# Nanobody mutations against an ArsR family transcriptional regulator

This site on an ArsR family transcriptional regulator posed a mixed chemical problem: strands bearing aliphatic and aromatic side chains lay beside a loop rich in arginine and aspartate. Covering such a surface means burying nonpolar groups without stranding charges away from water.

Target sequence: MRDLLTLLPETRKRVLRYLCSCRDDDRPRTIQHISKEAKLSFSTVKKIILRELAPKGYVKVYEIGRVKIIVPTEKLKEVCEVLETEQAQ

Starting nanobody: QVQLQESGGGLVQAGGSLRLSCAASGYTGPITVMGWYRQAPGKEREFVAAIFSSGYTFYADSVKGRFTISRDNAKNTVYLQMNSLKPEDTAVYYCAAFRYARVRFTIYWGQGTQVTVSS

Structure prediction before any mutation:
């Protein structure tokens, strides 16, 4: 797990760090908001979420009207623990 | 445990206005998004409008420009101002509250309030 996370592109790490940081607040977890906070384009974030994280079970995507709400799963929690340990060192 | 209480429905003539209210109670954490859905007879429930606690709003195309959603965070109450009503707006309007924290996403529904627009 840790070695694979070290090899991830920084773009993926930025999205993952943001999703891991949102554990206890009501901030919107939309593609637009993630794009702003991770400083990545909307299309890049959309691709990472819909083509990579959601199919692998790291997030679930809910729709409220036309807006996609991105909700981390328990599977992502393991990744967050590794990332948080690396940041603390 | 979140309970939603809708009010403000009724009968109105085309071109008229109504204001719906929905108060949320029985919760222990923040309610991220509140909104409205509607269901006409013989049709599926459809999205109308929603508002984030941050003030972000979004609307279905069919109501944009005519309906306005607002929120009183202190009261956890959402409002739907419906102007220029049309017969096709006739439906049961349901309040919805969307709550998420960490890895849980929960949707709460009200019992609905009837809106009837006569021609």
């Amino acid at each position: 797990m840790r070695d694979l996370l070290t090899l991830l592109p920084e773009t993926r790490k930025r999205v993952l760090r943001y999703l891991c940081s949102c554990r206890d607040d009501d901030r919107p977890r939309t593609i637009q908001h993630i794009s702003k906070e991770a400083k990545l384009s909307f299309s890049t974030v959309k691709k990472i979420i819909l083509r990579e994280l959601a199919p692998k079970g790291y997030v679930k995507v809910y729709e409220i009207g036309r807006v996609k709400i991105i909700v981390p799963t328990e599977k992502l929690k393991e990744v967050c623990e590794v990332l948080e340990t690396e940041q603390a060192q | 445990q979140v309970q939603l209480q809708e009010s403000g429905g009724g009968l109105v003539q085309a071109g008229g206005s109504l204001r719906l209210s929905c108060a949320a109670s029985g919760y222990t954490g923040p309610i991220t998004v509140m909104g409205w859905y509607r269901q006409a007879p013989g049709k599926e429930r459809e999205f109308v409008a929603a508002i984030f606690s941050s003030g972000y709003t979004f609307y279905a195309d069919s109501v944009k420009g005519r309906f306005t959603i607002s929120r009183d965070n202190a009261k956890n109450t959402v409002y739907l101002q419906m102007n220029s009503l049309k017969p096709e707006d006739t439906a049961v309007y349901y309040c919805a509250a969307f709550r998420y924290a960490r890895v849980r996403f929960t949707i709460y529904w009200g019992q609905g309030t009837q809106v009837t627009v006569s021609s």

All structures and mutation effects were inferred from computed predictions, not measured. Numbering is sequential along each chain and follows no antibody scheme. The starting nanobody, which had no reliably predicted binding mode, was the first running best.

## Y100D and A101E

The Y100D/A101E mutant of the binder was predicted to lose affinity. Both mutations put acids into CDR3, but neither parent nor mutant could be placed reliably, so contacts could not explain the loss.

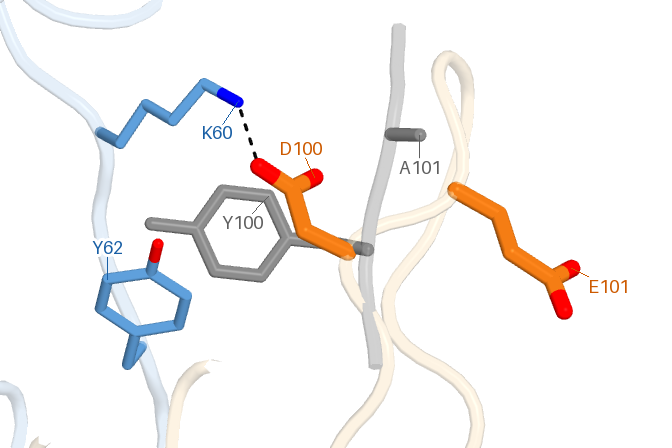
Y100D and A101E near target Lys60 and Tyr62, with the old binder laid onto the new pose (old side chains gray, new ones orange, target residues blue). Only one of the repeated predictions is pictured each time, with dashes for its possible hydrogen bonds; only those that persist from model to model count as bonds in the text.

## T32Y and R104E

The T32Y/R104E mutant was a keeper, predicted to bind better, and became the running best. A defined complex emerged, in which CDR1 Tyr32 lay against target Asp26, Arg27, Pro28 and Ile69 and hydrogen-bonded to the Arg29 backbone. CDR3 Glu104 found no steady partner. Tyrosine's ring and hydroxyl plausibly suited this boundary between polar and nonpolar surface, although neither mutation was tested alone.

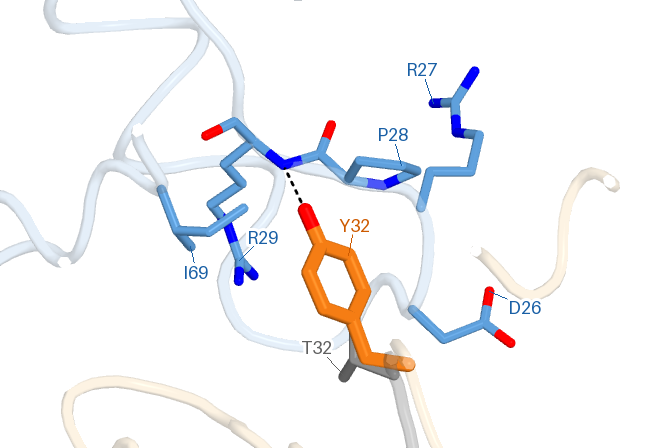
T32Y with target Asp26, Arg27, Pro28, Arg29 and Ile69.

## Y32I and F98Y

When Y32I and F98Y were modeled, the complex was destabilized and its geometry became uncertain. Isoleucine lacked the ring and hydroxyl that binder Tyr32 had presented to the target loop, while F98Y added a hydroxyl to a CDR3 ring that had touched target Ile64. Either could have contributed.

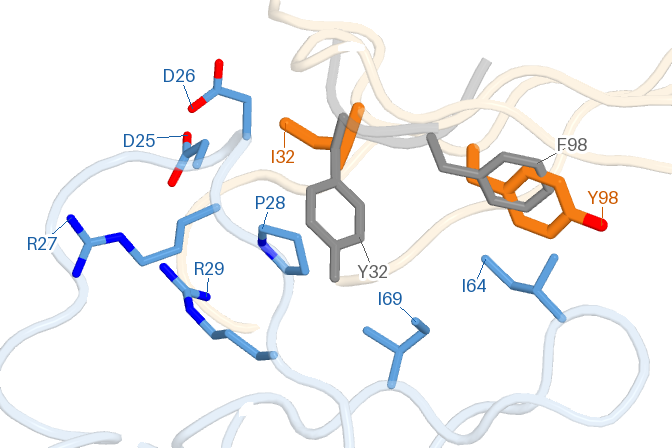
Y32I and F98Y with the target's Asp25–Arg29 loop, Ile64 and Ile69.

## R102Y

The binder bearing R102Y was predicted to engage the target about as tightly as the running best did. CDR3 Arg102 had only grazed target Arg23 and Asp24. Tyrosine rested against target Arg23, Pro72 and Lys77, and its backbone hydrogen-bonded to Arg29. The added contact brought no clear benefit, and the mutation was left behind.

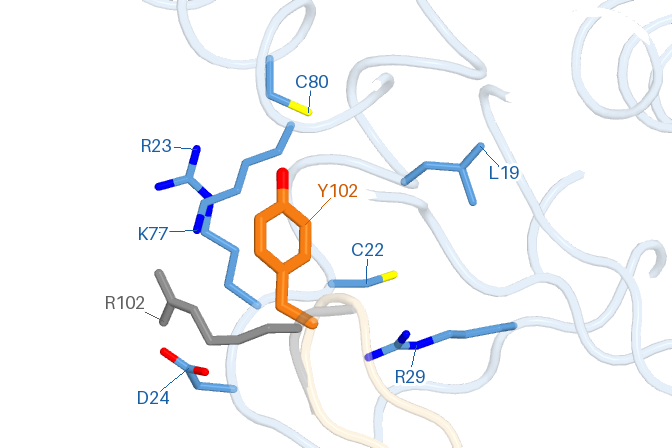
R102Y with target Arg23, Asp24, Arg29 and Lys77.

## Y32F and F52T

The Y32F/F52T mutant suffered a large loss of predicted affinity and could no longer be placed reliably. Binder position 32 lost its hydroxyl, and CDR2 position 52 lost the ring that had covered target Pro28, Thr30 and Ile69. Lost hydrogen bonding and lost packing were both plausible causes.

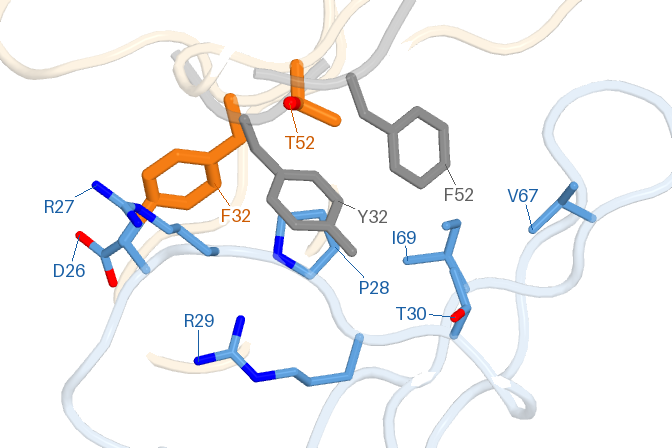
Y32F and F52T with target Pro28, Arg29, Thr30 and Ile69.

## F52S, A101T and R102G

The F52S/A101T/R102G mutant was dropped, with far worse predicted binding and no dependable orientation. CDR3 Ala101 and Arg102 had merely brushed the target around Arg23, so suspicion fell on replacing the well-packed binder Phe52 with a small polar residue. Glycine might also have loosened CDR3.

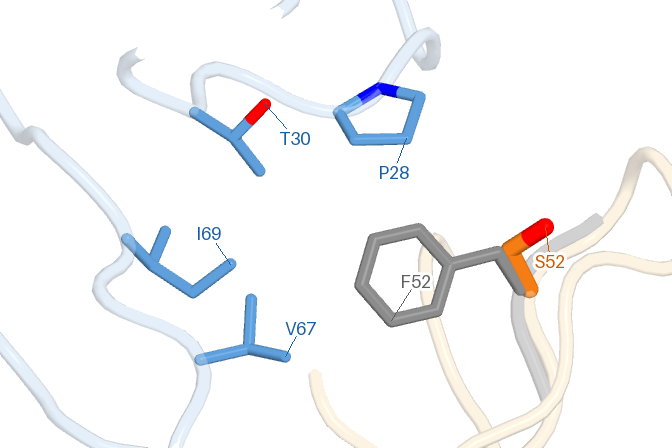
F52S, laid onto the earlier design's pose, with target Pro28, Thr30, Val67 and Ile69.

## F58M, Y100G and A101E

Modeling F58M, Y100G and A101E together destabilized the complex and left its arrangement unresolved. CDR2 Phe58 had touched target Val67, and CDR3 Tyr100 had leaned on and hydrogen-bonded to target Arg29. Glycine offered no side chain for that role, though the other mutations may have shared responsibility.

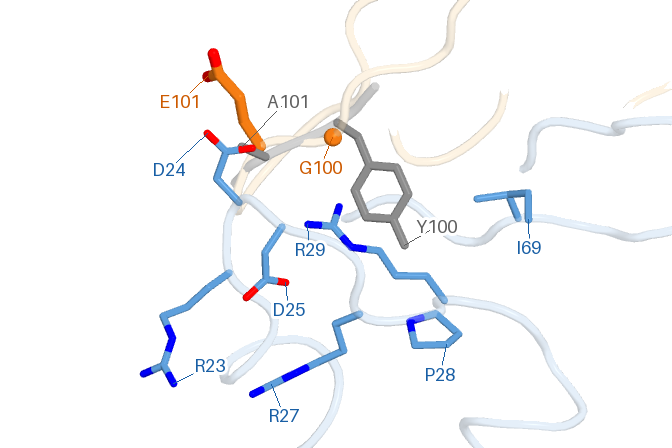
Y100G and A101E with target Arg23, Asp24, Asp25 and Arg29.

## F58L

With F58L, the binder was expected to hold the target about as tightly as the running best did. Leucine kept the contact with target Val67 and reached Ile64, while binder Phe52 slipped off target Pro28. An aliphatic side chain apparently served this nonpolar patch as well as a ring, but Phe58 stayed.

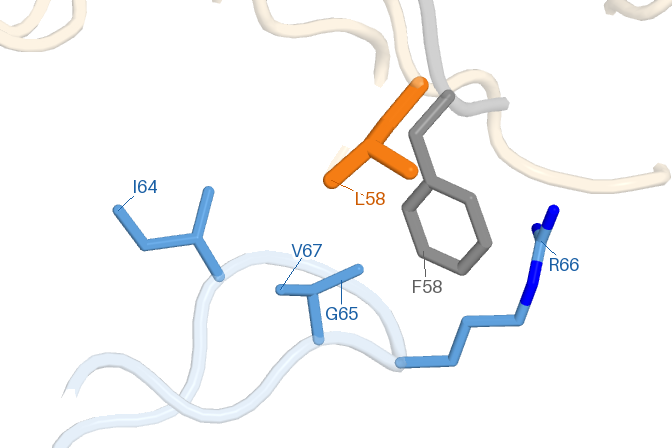
F58L with target Ile64 and Val67.

## F98Y and F105M

The F98Y/F105M mutant roughly kept its predicted affinity and was not adopted. Binder Tyr98 touched target Ile64 as phenylalanine had. CDR3 Met105 retained target Tyr62 but exchanged Val71 for Ile69, and binder Tyr32 gained a hydrogen bond to the target's Arg27 backbone. Tolerance of F98Y here suggested that Y32I had caused the earlier loss.

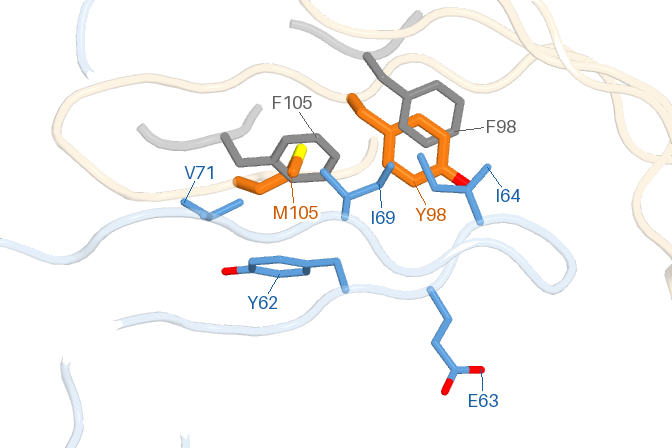
F105M and F98Y with target Tyr62, Ile64, Ile69 and Val71.

## V33I, V103G and F105M

The V33I/V103G/F105M mutant was kept as the new running best, with better predicted binding. In CDR1, the larger Ile33 reached target Ile69 as well as Ile64. Binder Met105 spanned target Tyr62, Ile69 and Val71, where phenylalanine had missed Ile69. CDR3 Gly103 gave up valine's packing against target Pro72 and Thr73 and only skimmed that stretch.

Binder Tyr32 again bonded to the target's Arg27 backbone, and binder Lys64 moved away from the like-charged target Arg66, although binder Tyr100 stopped leaning on target Arg29. Fuller coverage of the nonpolar strands may have helped, but no single mutation could be credited.

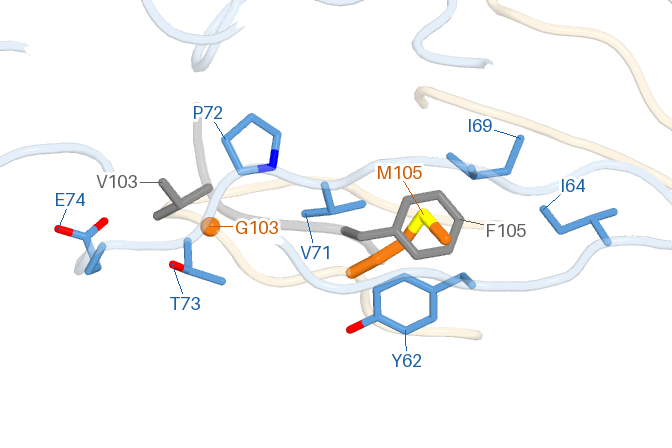
F105M and V103G with target Tyr62, Ile69, Val71, Pro72 and Thr73.

## R102K and E104I

When R102K and E104I were modeled, the complex was essentially unaffected, and neither was retained. Binder position 102 grazed target Glu74 with either side chain. Binder Glu104 had by now formed a salt bridge with target Lys60, whereas isoleucine made no lasting contact, so the bridge seemed dispensable.

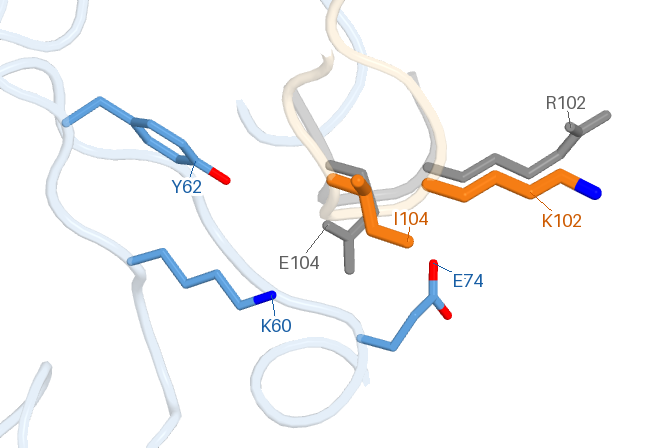
E104I and R102K with target Lys60, Tyr62 and Glu74.

## Y56N

The binder bearing Y56N was predicted to engage the target less tightly than the running best did. CDR2 Tyr56 had rested on target Pro28 and His33, but asparagine scarcely reached Pro28. The short amide was probably a poor substitute for a broad aromatic face against those rings.

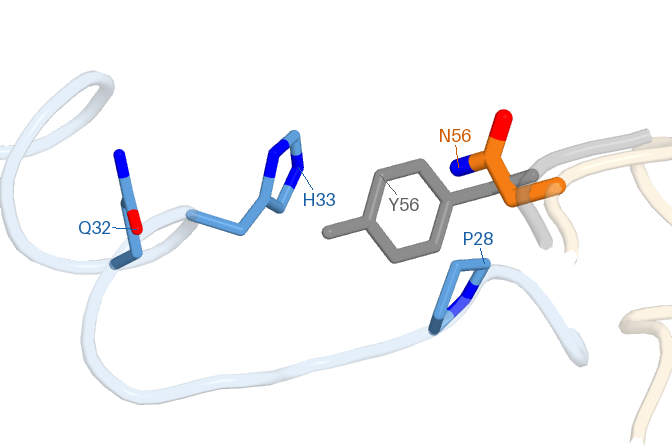
Y56N with target Pro28, Gln32 and His33.

## F52G

The F52G mutant lost predicted affinity. Binder Phe52 had bridged target Pro28 and Ile69, and glycine maintained no contact. This single mutation isolated the side chain's value, which probably came from burying nonpolar surface between loop and strand.

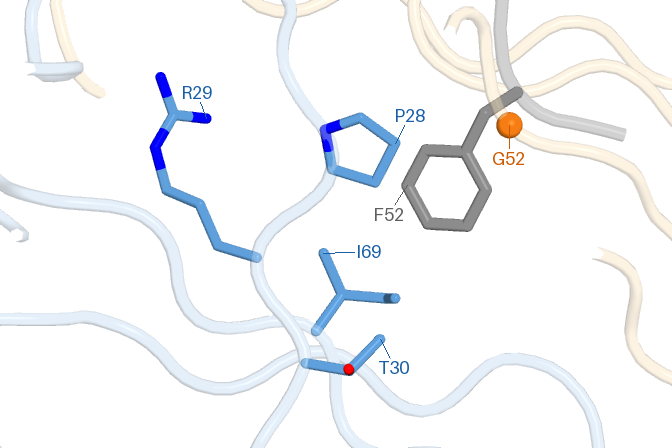
F52G with target Pro28, Thr30 and Ile69.

## Y32R, F58Y and G103Y

The Y32R/F58Y/G103Y mutant was discarded, as it was predicted to bind worse. Binder Arg32 still touched target Asp26 but lacked tyrosine's hydrogen bonds to Arg27 and Arg29. Binder Tyr58 kept target Val67 but lost Ile64, while binder Tyr103 covered target Pro72 through Glu74 and Lys77.

The whole nanobody shifted, gaining CDR3 contacts with target Arg29 and Cys20 and losing contacts with target Pro28, Val71 and Lys60. The new interactions apparently did not compensate for the old ones.

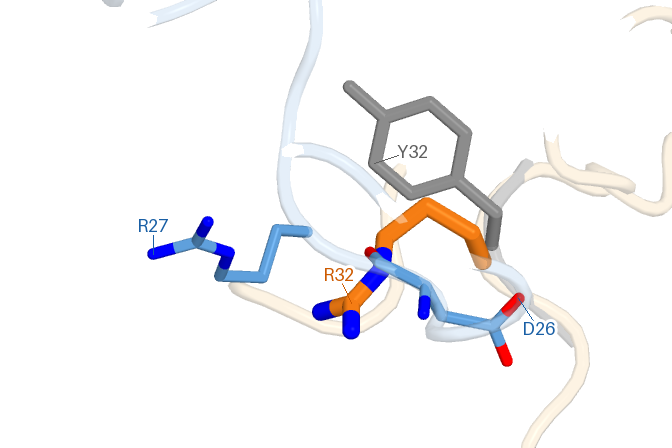
Y32R with target Asp26 and Arg27, the old binder laid onto the new pose.

## Y100Q

When Y100Q was modeled, the complex was greatly stabilized, and this mutant became the running best. Binder Gln100 preserved tyrosine's contact with target Val71 and added a hydrogen bond to Arg29, while binder Phe52 regained target Thr30. The flexible glutamine could plausibly offer its amide to the loop while keeping its methylenes against the strand.

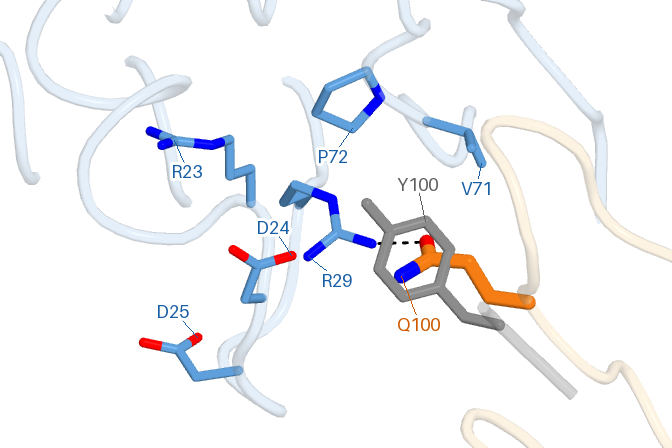
Y100Q with target Arg29, Val71 and Pro72.

## F58N and M105V

The binder carrying F58N and M105V was predicted to engage the target far less tightly than the running best did. Binder Asn58 still touched target Val67 but traded packing against Ile64 for a hydrogen bond to its backbone. Binder Val105 touched only target Tyr62 and lost its backbone hydrogen bond to that residue.

Binder Tyr32 also lost its bonds to the target's Arg27 and Arg29 backbones, despite added CDR1 packing on that loop. Either a polar group on the nonpolar patch or a short, branched residue in CDR3 might have unsettled the wider interface.

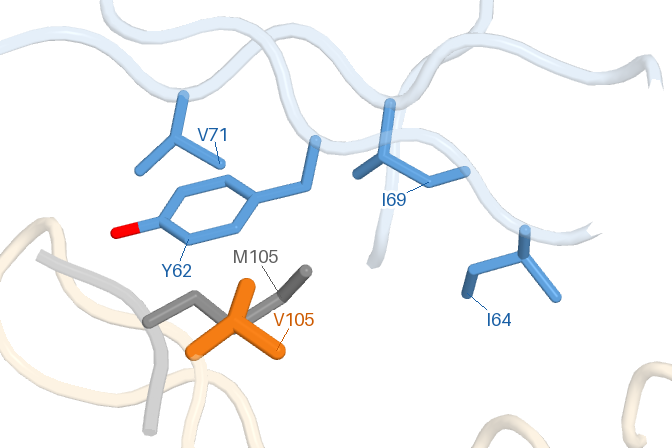
M105V with target Tyr62, Ile69 and Val71.

## M105L

The M105L mutant kept about the same predicted affinity and was not carried forward. Binder Leu105 lost target Ile69 and Val71 but preserved both the packing and the backbone hydrogen bond with Tyr62. This suggested that holding target Tyr62 mattered more than methionine's reach.

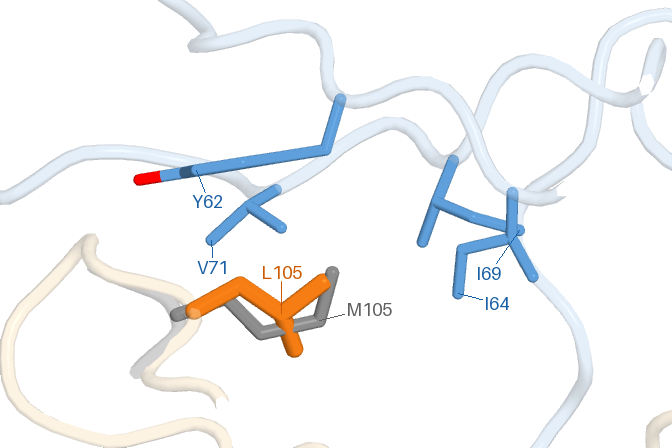
M105L with target Tyr62, Ile69 and Val71.

## The overall best design and what the target wants

The overall best was the Y100Q mutant, which also carried T32Y, V33I, V103G, R104E and F105M. It had a confidently modeled interface and was predicted to bind far better than the start.

Final nanobody: QVQLQESGGGLVQAGGSLRLSCAASGYTGPIYIMGWYRQAPGKEREFVAAIFSSGYTFYADSVKGRFTISRDNAKNTVYLQMNSLKPEDTAVYYCAAFRQARGEMTIYWGQGTQVTVSS

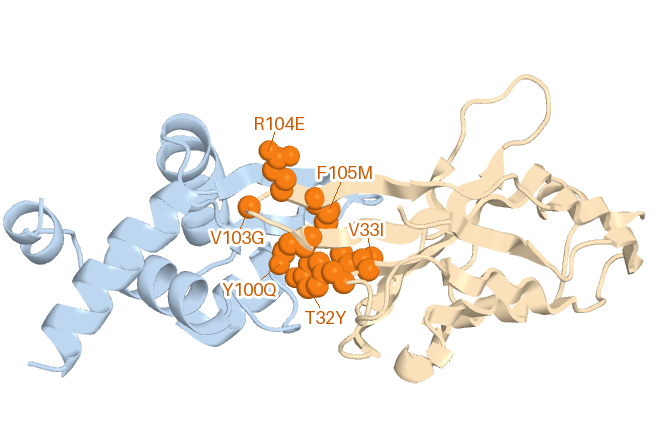
The whole final complex, with the target pale blue, the binder pale orange and side chains that differ from the start as orange spheres.

At the target's charged loop, the predictions favored neutral hydrogen-bonding side chains: binder Tyr32 for the backbone of target Arg27 and Arg29, and binder Gln100 for target Arg29. Beside target Pro28, they favored aromatic rings at binder positions 52 and 56.

On the strands, they favored nonpolar cover. Binder Ile33, Phe98 and phenylalanine or leucine at 58 gathered around target Ile64, while methionine or leucine at binder position 105 held target Tyr62. In the framework, Phe47 also touched target Ile64 and Asp61 formed a salt bridge with target Arg66, though neither was varied.

The predictions disfavored small or polar replacements at binder positions 52 and 56. Replacing binder Tyr32, placing acids at 100 and 101, and pairing Asn58 with Val105 also fared poorly, though only as combined mutations. Extra contact at binder position 102 and the salt bridge at 104 appeared to add little.